A leucine near the end of a target helix lies at the heart of this site, between a run of nonpolar helical residues and a long loop bearing several charges. The target is an RNA polymerase sigma factor 70 region 4 type 2 domain-containing protein from Lactobacillus, and the binder is an 89-residue minibinder that faces it with its second and third helices. All structures and binding changes here come from computational prediction, and none is measured.

Target sequence: MARSKFKDEVANNAHRFFINKLPELLAFAGCHEDVLLSGRDFSEPKVSSSKKNSAETVIFRVDSARIYLEAVKDTLNSMDEIYKKIIQLCYLSNLRNFEVAERLGYSERTINNYKTKALKLFAVRFIAMQLKNGIDSNHIFDLTKIKIQA

Starting binder sequence: SDEDEAVLAQAERDIALVEELMELLKNADHRPVLREHGDRFREYLAQYRAATDPAEKAELRGALETSSEFFLLMYELAEELRRARARQQ

The predicted pose of the binder on its target:
Amino acid sequence: MARSKFKDEVANNAHRFFINKLPELLAFAGCHEDVLLSGRDFSEPKVSSSKKNSAETVIFRVDSARIYLEAVKDTLNSMDEIYKKIIQLCYLSNLRNFEVAERLGYSERTINNYKTKALKLFAVRFIAMQLKNGIDSNHIFDLTKIKIQA
Amino acid sequence: SDEDEAVLAQAERDIALVEELMELLKNADHRPVLREHGDRFREYLAQYRAATDPAEKAELRGALETSSEFFLLMYELAEELRRARARQQ
């Protein structure tokens, strides 16, 4: 298991989603991450699949991958501009924190703090957006699930 | 403390909201997610009441707040679904 990037476990979950799962979704949908930067619609019809399956099964289907990507886009568009931009620059444009700081005119420390907050906000909103886009509760990427010491 | 009292007061409102959401969504595919989050919330709350370590309490407070935000978003979704269904009738 990879070491935690953040102290906050929800932020780590969202971080791992962006670096591990999002590329898989993009590959299955045949899309470049630029579609999540532009705000425009995907160039193809909406997913026609009506049957909901396990998250693994859904990830390997083209139609299902597009529903998840639409939920990602909707989540980003629901967020305050500064947090949306930080996620876009960090994970879709692959800028390092110091590059993001330089571009946005903040210190790197401020970017680290804002990134943590952006990831947590994304995690919460992403659940609701998946449900809104028709993904059933058994196939939700729930990035807010954490293990609390018993 | 005043902080603990505020956390527990919000938790009482959240439990009531979860119960309302379960009724609003009784015919929707979203109930399993809502139930899981409700169960998780109650577990976090029980741990918060028992915790004595300030770092653990802060982590649990964060988890309770994350759940509160989720419940409000689900309420908005439930209201949107109800309005959409009513328009189709």

Each mutant is built on and compared with the working design, meaning the best one so far. Residues numbered above 89 belong to the target, and lower numbers belong to the binder unless stated otherwise.

Alanine in place of Leu73, on helix 3, is predicted to bind much more tightly. The leucine rests against the target's Val124 and Arg125, whereas alanine only grazes Val124 and Ala128. Meanwhile Glu69 gains contact with Val124, and Met74 with Ala128. The smaller side chain probably lets helix 3 settle closer to the target helix. This mutant becomes the working design.

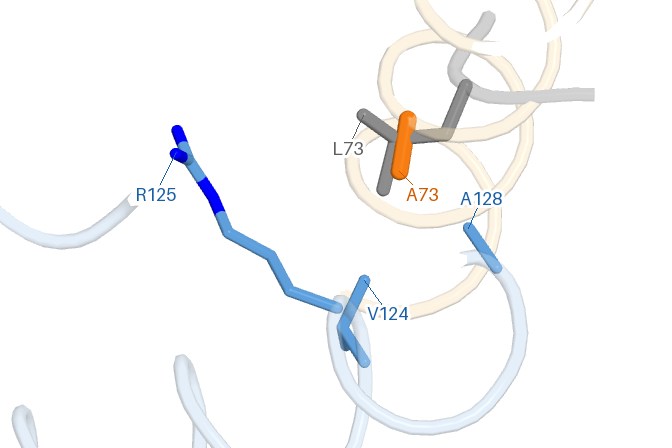
Alanine (orange) in place of Leu73 (gray), with the target's Val124, Arg125 and Ala128 in blue. The close-ups each come from a single predicted structure, whose polar contacts are dashed; a bond that most other predictions lack is treated as absent in the text.

Glutamine in place of Glu56, together with leucine in place of Glu69, is predicted to be beneficial. Both sit on helix 3. Gln56 turns a marginal contact with Gln149 into a hydrogen bond to its backbone, and Leu69 lies against Val124 as the glutamate does, although Asp29 loses its backbone hydrogen bond to Ser137. Leucine is the more natural partner for a valine, but either mutation could account for the gain. Both are carried forward.

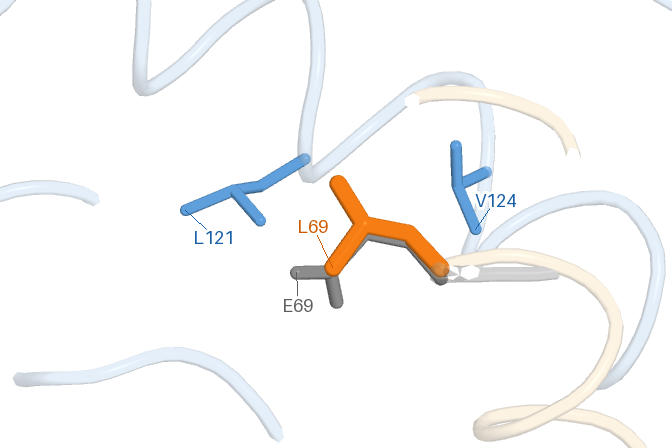
Leucine in place of Glu69, beside the target's Leu121 and Val124.

With methionine in place of Ala63, on helix 3, the binder is predicted to bind more weakly. Alanine scarcely reaches Ile146 and Ile148 in the target's tail, while methionine presses against both. The added nonpolar contact does not explain the loss, though crowding is possible. Ala63 stays.

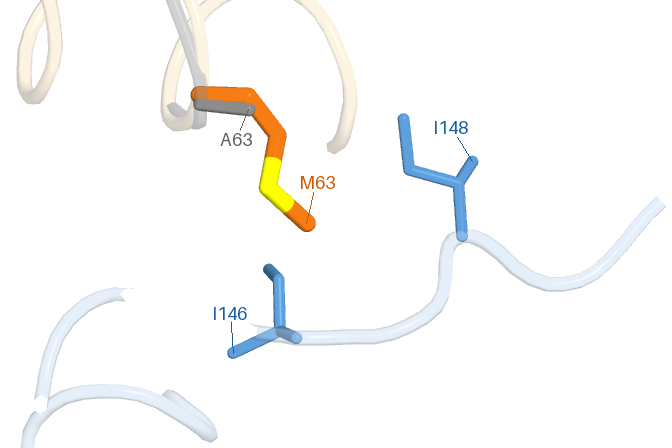
Methionine in place of Ala63, near the target's Ile146 and Ile148.

Tryptophan in place of Thr66 and glutamate in place of Leu77, both on helix 3, are together predicted to be strongly deleterious. In the working design Thr66 meets Thr144, and Leu77 covers Ala128 and Lys132. The mutant cannot be placed reliably on the target, so its contacts are unknown. An oversized ring or a charge in a nonpolar contact could be responsible, and neither mutation is kept.

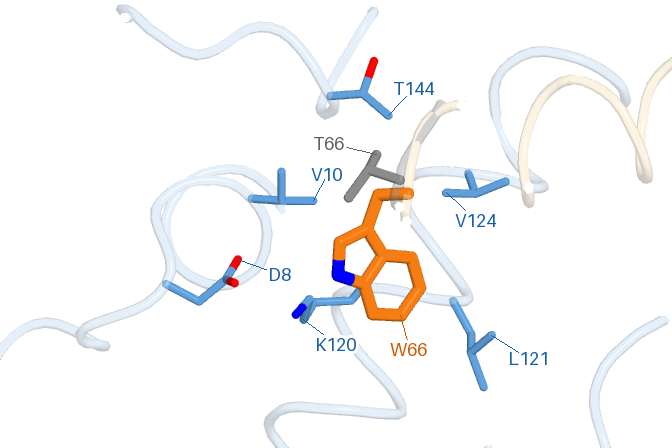
Tryptophan in place of Thr66, with target residues including Lys120, Leu121, Val124 and Thr144.

On helix 2, isoleucine in place of Val33 is predicted to be neutral. It keeps the valine's contacts with Leu131 and Ser137. Both it and Asp29 gain backbone hydrogen bonds to Ser137, and Leu77 reaches Leu131. There seems to be room for the extra carbon, but the new contacts bring no clear advantage, so valine remains.

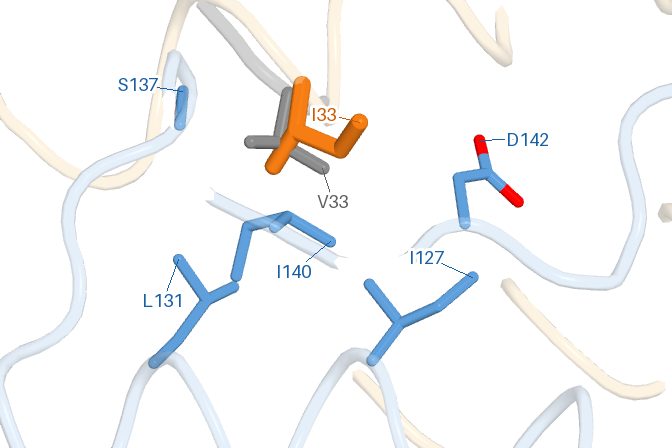
Isoleucine in place of Val33, among the target's Ile127, Leu131, Ser137, Ile140 and Asp142.

A mutant with histidine in place of Phe70 and arginine in place of Met74 is predicted to bind far more weakly. The original helix 3 residues cover a nonpolar patch, Phe70 on Ile127 and Met74 on Ala128 and Leu131. No trustworthy arrangement of the mutant complex emerges. Burying polar or charged groups on this patch is probably costly, though the two effects cannot be separated. The pair is dropped.

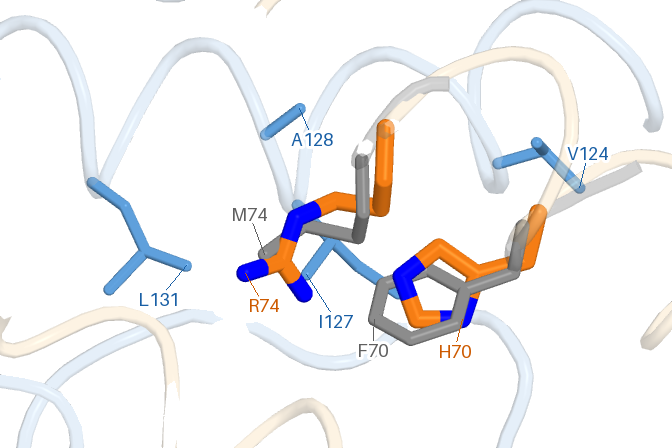
Histidine in place of Phe70 and arginine in place of Met74, with the target's Val124, Ile127, Ala128 and Leu131.

Lysine in place of His37, combined with methionine in place of Tyr44, is predicted to be highly deleterious. On helix 2, the histidine's hydrogen bond to Asp142 gives way to a lysine salt bridge with Asp142 and a hydrogen bond to Thr144. Arg40 loses those same two interactions, so lysine appears to take over a neighbour's partners. Met44 also fails to hold the tyrosine's contact with Ile148. His30 gains a hydrogen bond to the Leu131 backbone and Glu36 is no longer close to the like-charged Asp142, but these evidently do not compensate. Either mutation may be at fault, and both are set aside.

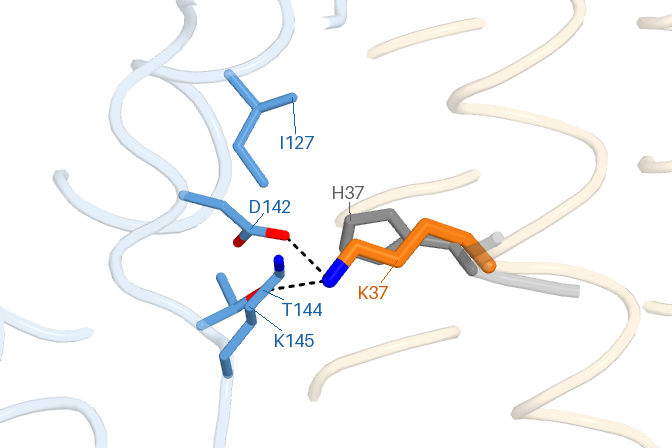
Lysine in place of His37, near the target's Ile127, Asp142, Thr144 and Lys145.

With phenylalanine in place of Met74 and valine in place of Glu80, much weaker binding is predicted. Phe74 keeps the methionine's contact with Leu131 but loses Ala128, and Val80 gives up the salt bridge to Lys132. A new salt bridge between Glu65 and Lys120 does not rescue the mutant. A rigid ring may fit this patch less well than a flexible chain, although the pair does not isolate that effect. The working design is unchanged.

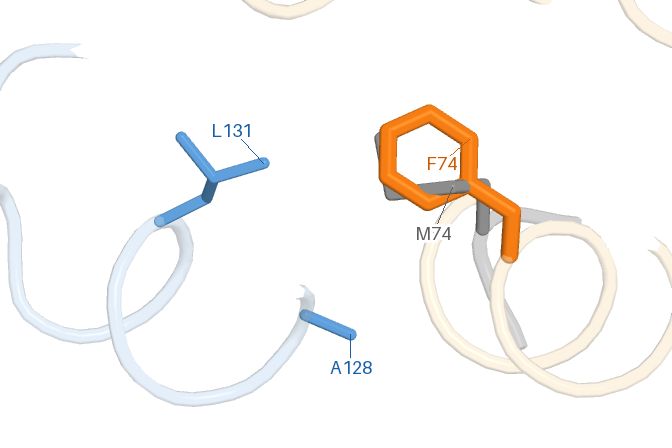
Phenylalanine in place of Met74, beside the target's Ala128 and Leu131.

Leucine in place of Gln47, on helix 2, leaves predicted binding about the same. Glutamine only brushes Ile148, and leucine is similarly tenuous against Ile148 and Ala150. The position seems too peripheral for a nonpolar side chain to bury much surface. Gln47 is retained.

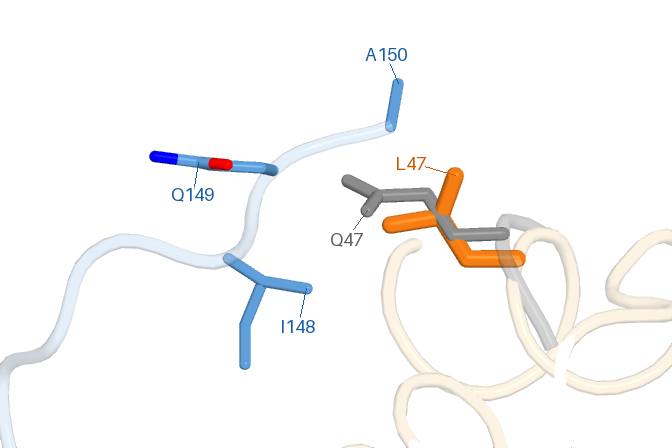
Leucine in place of Gln47, with the target's Ile148, Gln149 and Ala150.

Phenylalanine in place of His37 is predicted to bind much more weakly. The new ring lies against Ile127 and Asp142 but cannot make the histidine's hydrogen bond to the aspartate. It likely covers a carboxylate while depriving it of a polar partner, a cost that the contact with Ile127 does not repay. His37 stays.

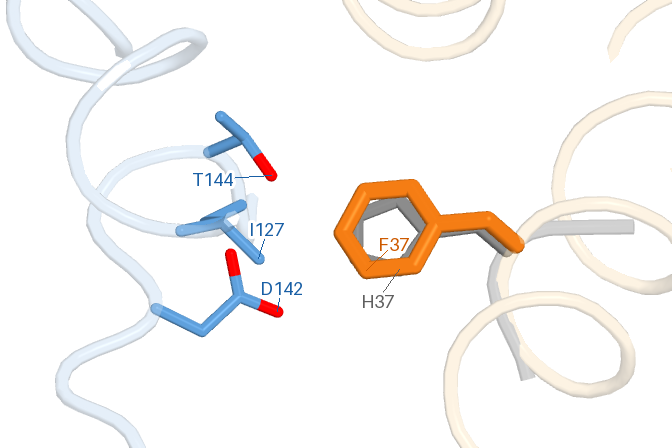
Phenylalanine in place of His37, near the target's Ile127, Asp142 and Thr144.

Aspartate in place of Glu80, toward the end of helix 3, is predicted to be neutral. The shorter acid still forms the salt bridge with Lys132, presumably because the lysine is flexible enough to follow it. The working design keeps its glutamate.

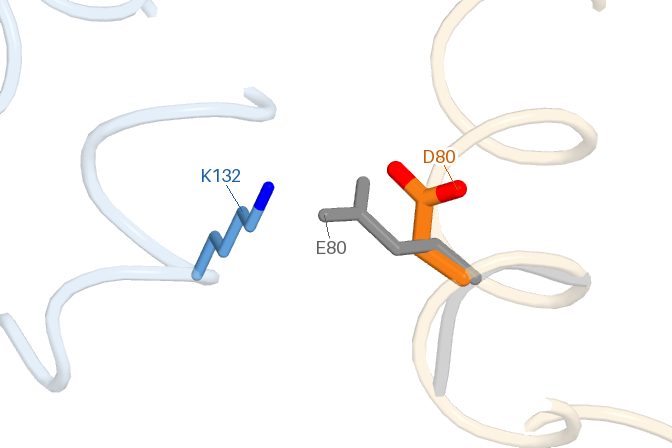
Aspartate in place of Glu80, opposite the target's Lys132.

With lysine in place of Pro32, on helix 2, the binder is predicted to bind more tightly. Lysine preserves the contact with Ser137 and adds a hydrogen bond to Asn138. Nearby, Asp29 now leans on Asp136 and hydrogen bonds to both the backbone and side chain of Ser137, while Glu36 is no longer close to Asp142. The gain may come from this richer polar network, from relieving the helix of a proline, or from both. Lys32 joins the working design.

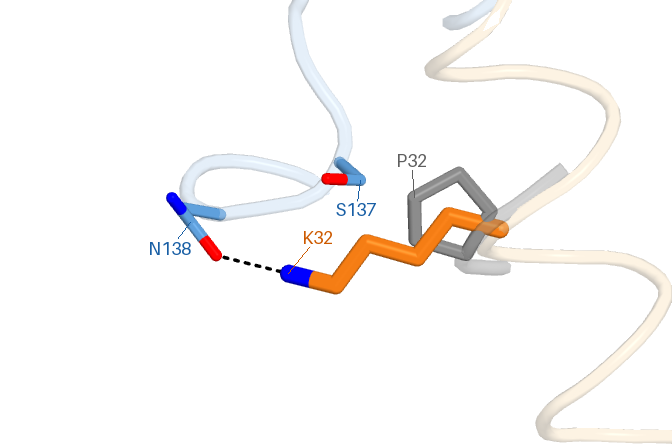
Lysine in place of Pro32, beside the target's Ser137 and Asn138.

Lysine in place of Glu59, on helix 3, makes little difference to predicted binding. The glutamate lies along Ile148, whereas lysine forms a salt bridge with the target's Glu9 and a hydrogen bond to the Lys147 backbone. These polar links, which must compete with water, may only offset the lost packing. The mutation is not adopted.

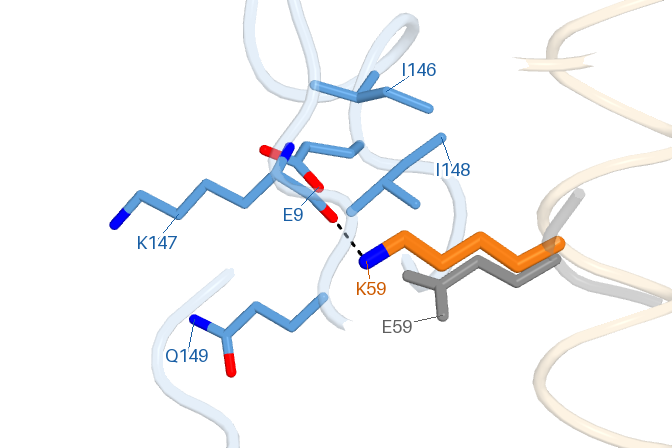
Lysine in place of Glu59, with the target's Glu9 and Ile146 through Gln149.

Tyrosine in place of Glu80 is predicted to bind about as tightly as the working design. It stays against Lys132 without the glutamate's salt bridge, and Gln56 picks up a hydrogen bond to the Gln149 backbone. The charge pair therefore looks dispensable, at least when the side chain still touches the lysine. Glu80 remains.

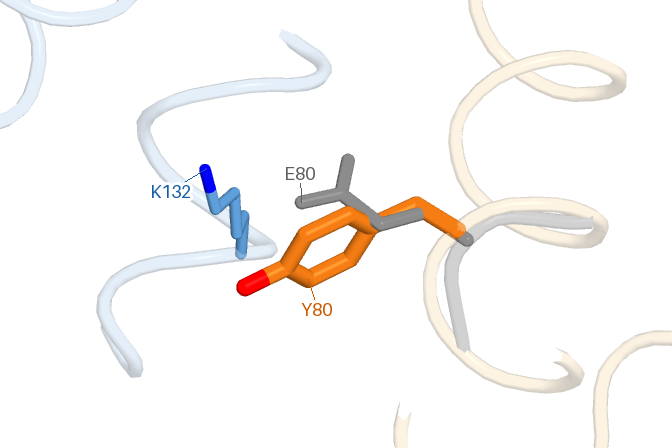
Tyrosine in place of Glu80, next to the target's Lys132.

Glutamate in place of Met74 is predicted to be strongly deleterious. Where methionine spans Ala128 and Leu131, glutamate makes only a glancing contact with Ala128. His30 loses its hydrogen bond to the Leu131 backbone and Glu80 parts from Lys132, although Val33 reaches Ile140 and Glu65 pairs with Lys120. This single mutation suggests that the patch needs nonpolar cover, and makes the loss of methionine a plausible contributor in both earlier pairs that replace it. Met74 is kept.

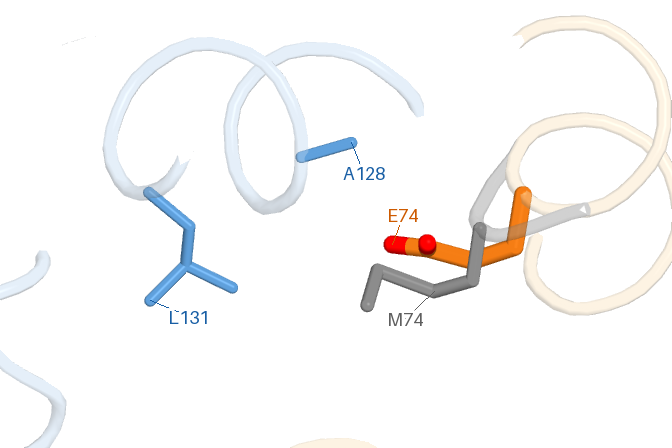
Glutamate in place of Met74, facing the target's Ala128 and Leu131.

Valine in place of Lys32, along with valine in place of Leu69, is predicted to be neutral. Val32 touches Ser137 but lacks the hydrogen bond to Asn138, and Val69 maintains the contact with Val124. Unless the two mutations offset each other, the bond to Asn138 is not essential, and the earlier gain at position 32 may owe more to removing proline. Neither valine is carried forward.

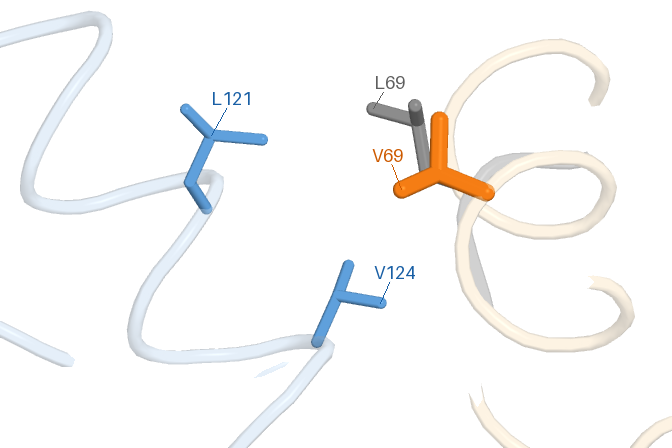
Valine in place of Leu69, near the target's Leu121 and Val124.

For alanine in place of Leu60 together with methionine in place of Leu77, predicted binding is essentially unchanged. Ala60 gives up most of the leucine's contact with Ile148. Further along helix 3, Met77 extends from Lys132 onto Ala128 and Leu131, and elsewhere Gln56 gains a hydrogen bond to the Ala150 backbone. A loss and a gain may cancel, or both may be small. The two leucines stay.

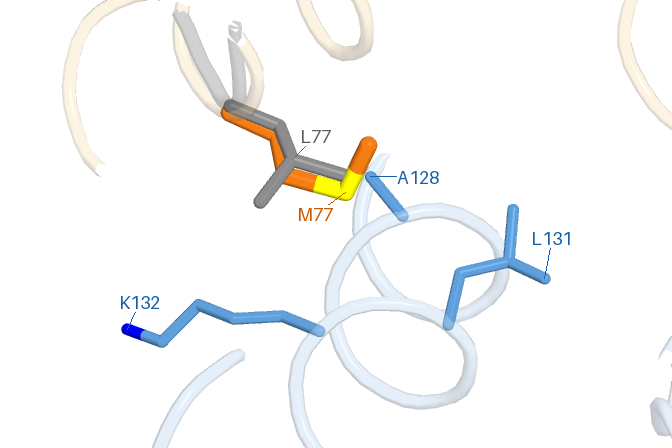
Methionine in place of Leu77, with the target's Ala128, Leu131 and Lys132.

Isoleucine in place of Val33, now with Lys32 beside it, is predicted to be neutral. It holds on to Leu131 and Ser137 and also reaches Ile140. As before, valine appears to supply enough nonpolar bulk here, and it is retained.

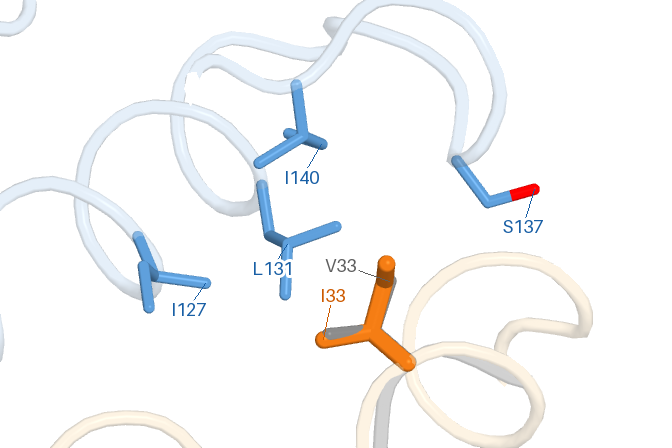
Isoleucine in place of Val33, amid the target's Ile127, Leu131, Ser137 and Ile140.

Glutamine in place of Tyr44 has no clear effect on predicted binding. The tyrosine rests on Ile148, which glutamine hardly reaches, so this contact seems to contribute little. That points to Lys37 as the likelier cause of the loss in its pairing with Met44, though neither of those is tested alone. Tyr44 stays.

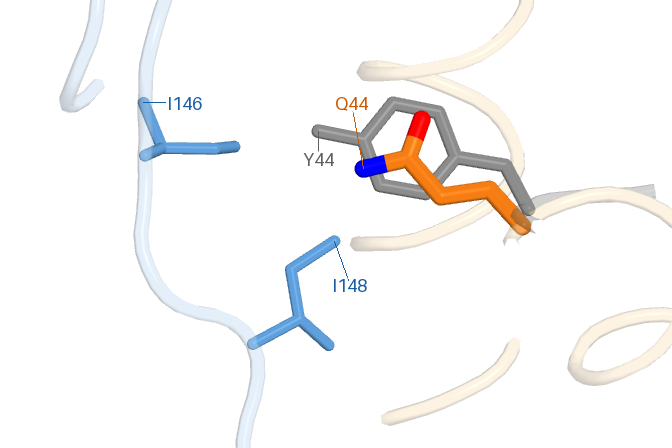
Glutamine in place of Tyr44, near the target's Ile146 and Ile148.

The best design of the series has lysine in place of Pro32, glutamine in place of Glu56, leucine in place of Glu69 and alanine in place of Leu73. It is predicted to bind much more tightly than the start, and its interface is modelled with confidence.

Final binder sequence: SDEDEAVLAQAERDIALVEELMELLKNADHRKVLREHGDRFREYLAQYRAATDPAQKAELRGALETSSLFFLAMYELAEELRRARARQQ

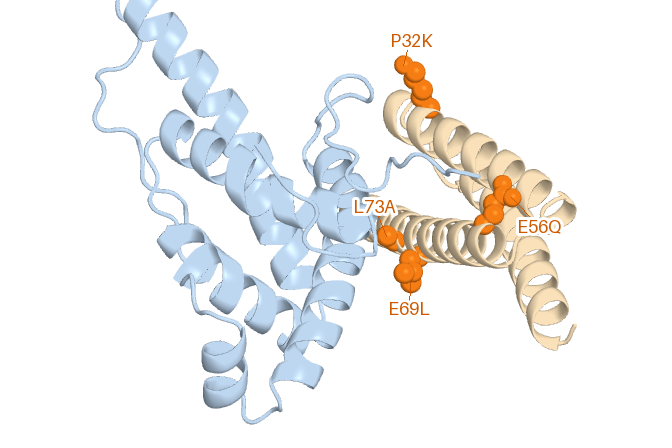
The whole final complex, with the target pale blue, the binder pale orange and the side chains that differ from the start as orange spheres.

Against the target helix, the predictions favor a close-fitting, mostly nonpolar face on binder helix 3. The clearest preferences are for a small residue at 73, where alanine sits against Arg125, and for methionine at 74, across Ala128 and Leu131. Phe70 on Ile127, leucine or valine at 69 on Val124, Thr66 on Thr144 and leucine or methionine at 77 complete that face, although the evidence for these comes from paired mutations. At its edge, Glu76 pairs with Arg125 and Glu80 with Lys132, and position 80 also accepts aspartate or tyrosine.

Against the target loop, the predictions favor polar partners on helix 2: histidine at 37 to hydrogen bond with Asp142, Arg40 left free to engage Asp142 and Thr144, and a residue such as lysine rather than proline at 32. Valine or isoleucine at 33 bridges Leu131 and Ser137. Positions 44, 47, 59 and 60, around Ile148, appear tolerant but show no gain. The predictions argue against leucine's bulk at 73, a long side chain at 63, charge at 74 and a nonpolar ring at 37. Less certainly, they also disfavor lysine at 37, tryptophan at 66, histidine at 70, phenylalanine at 74 and glutamate at 77.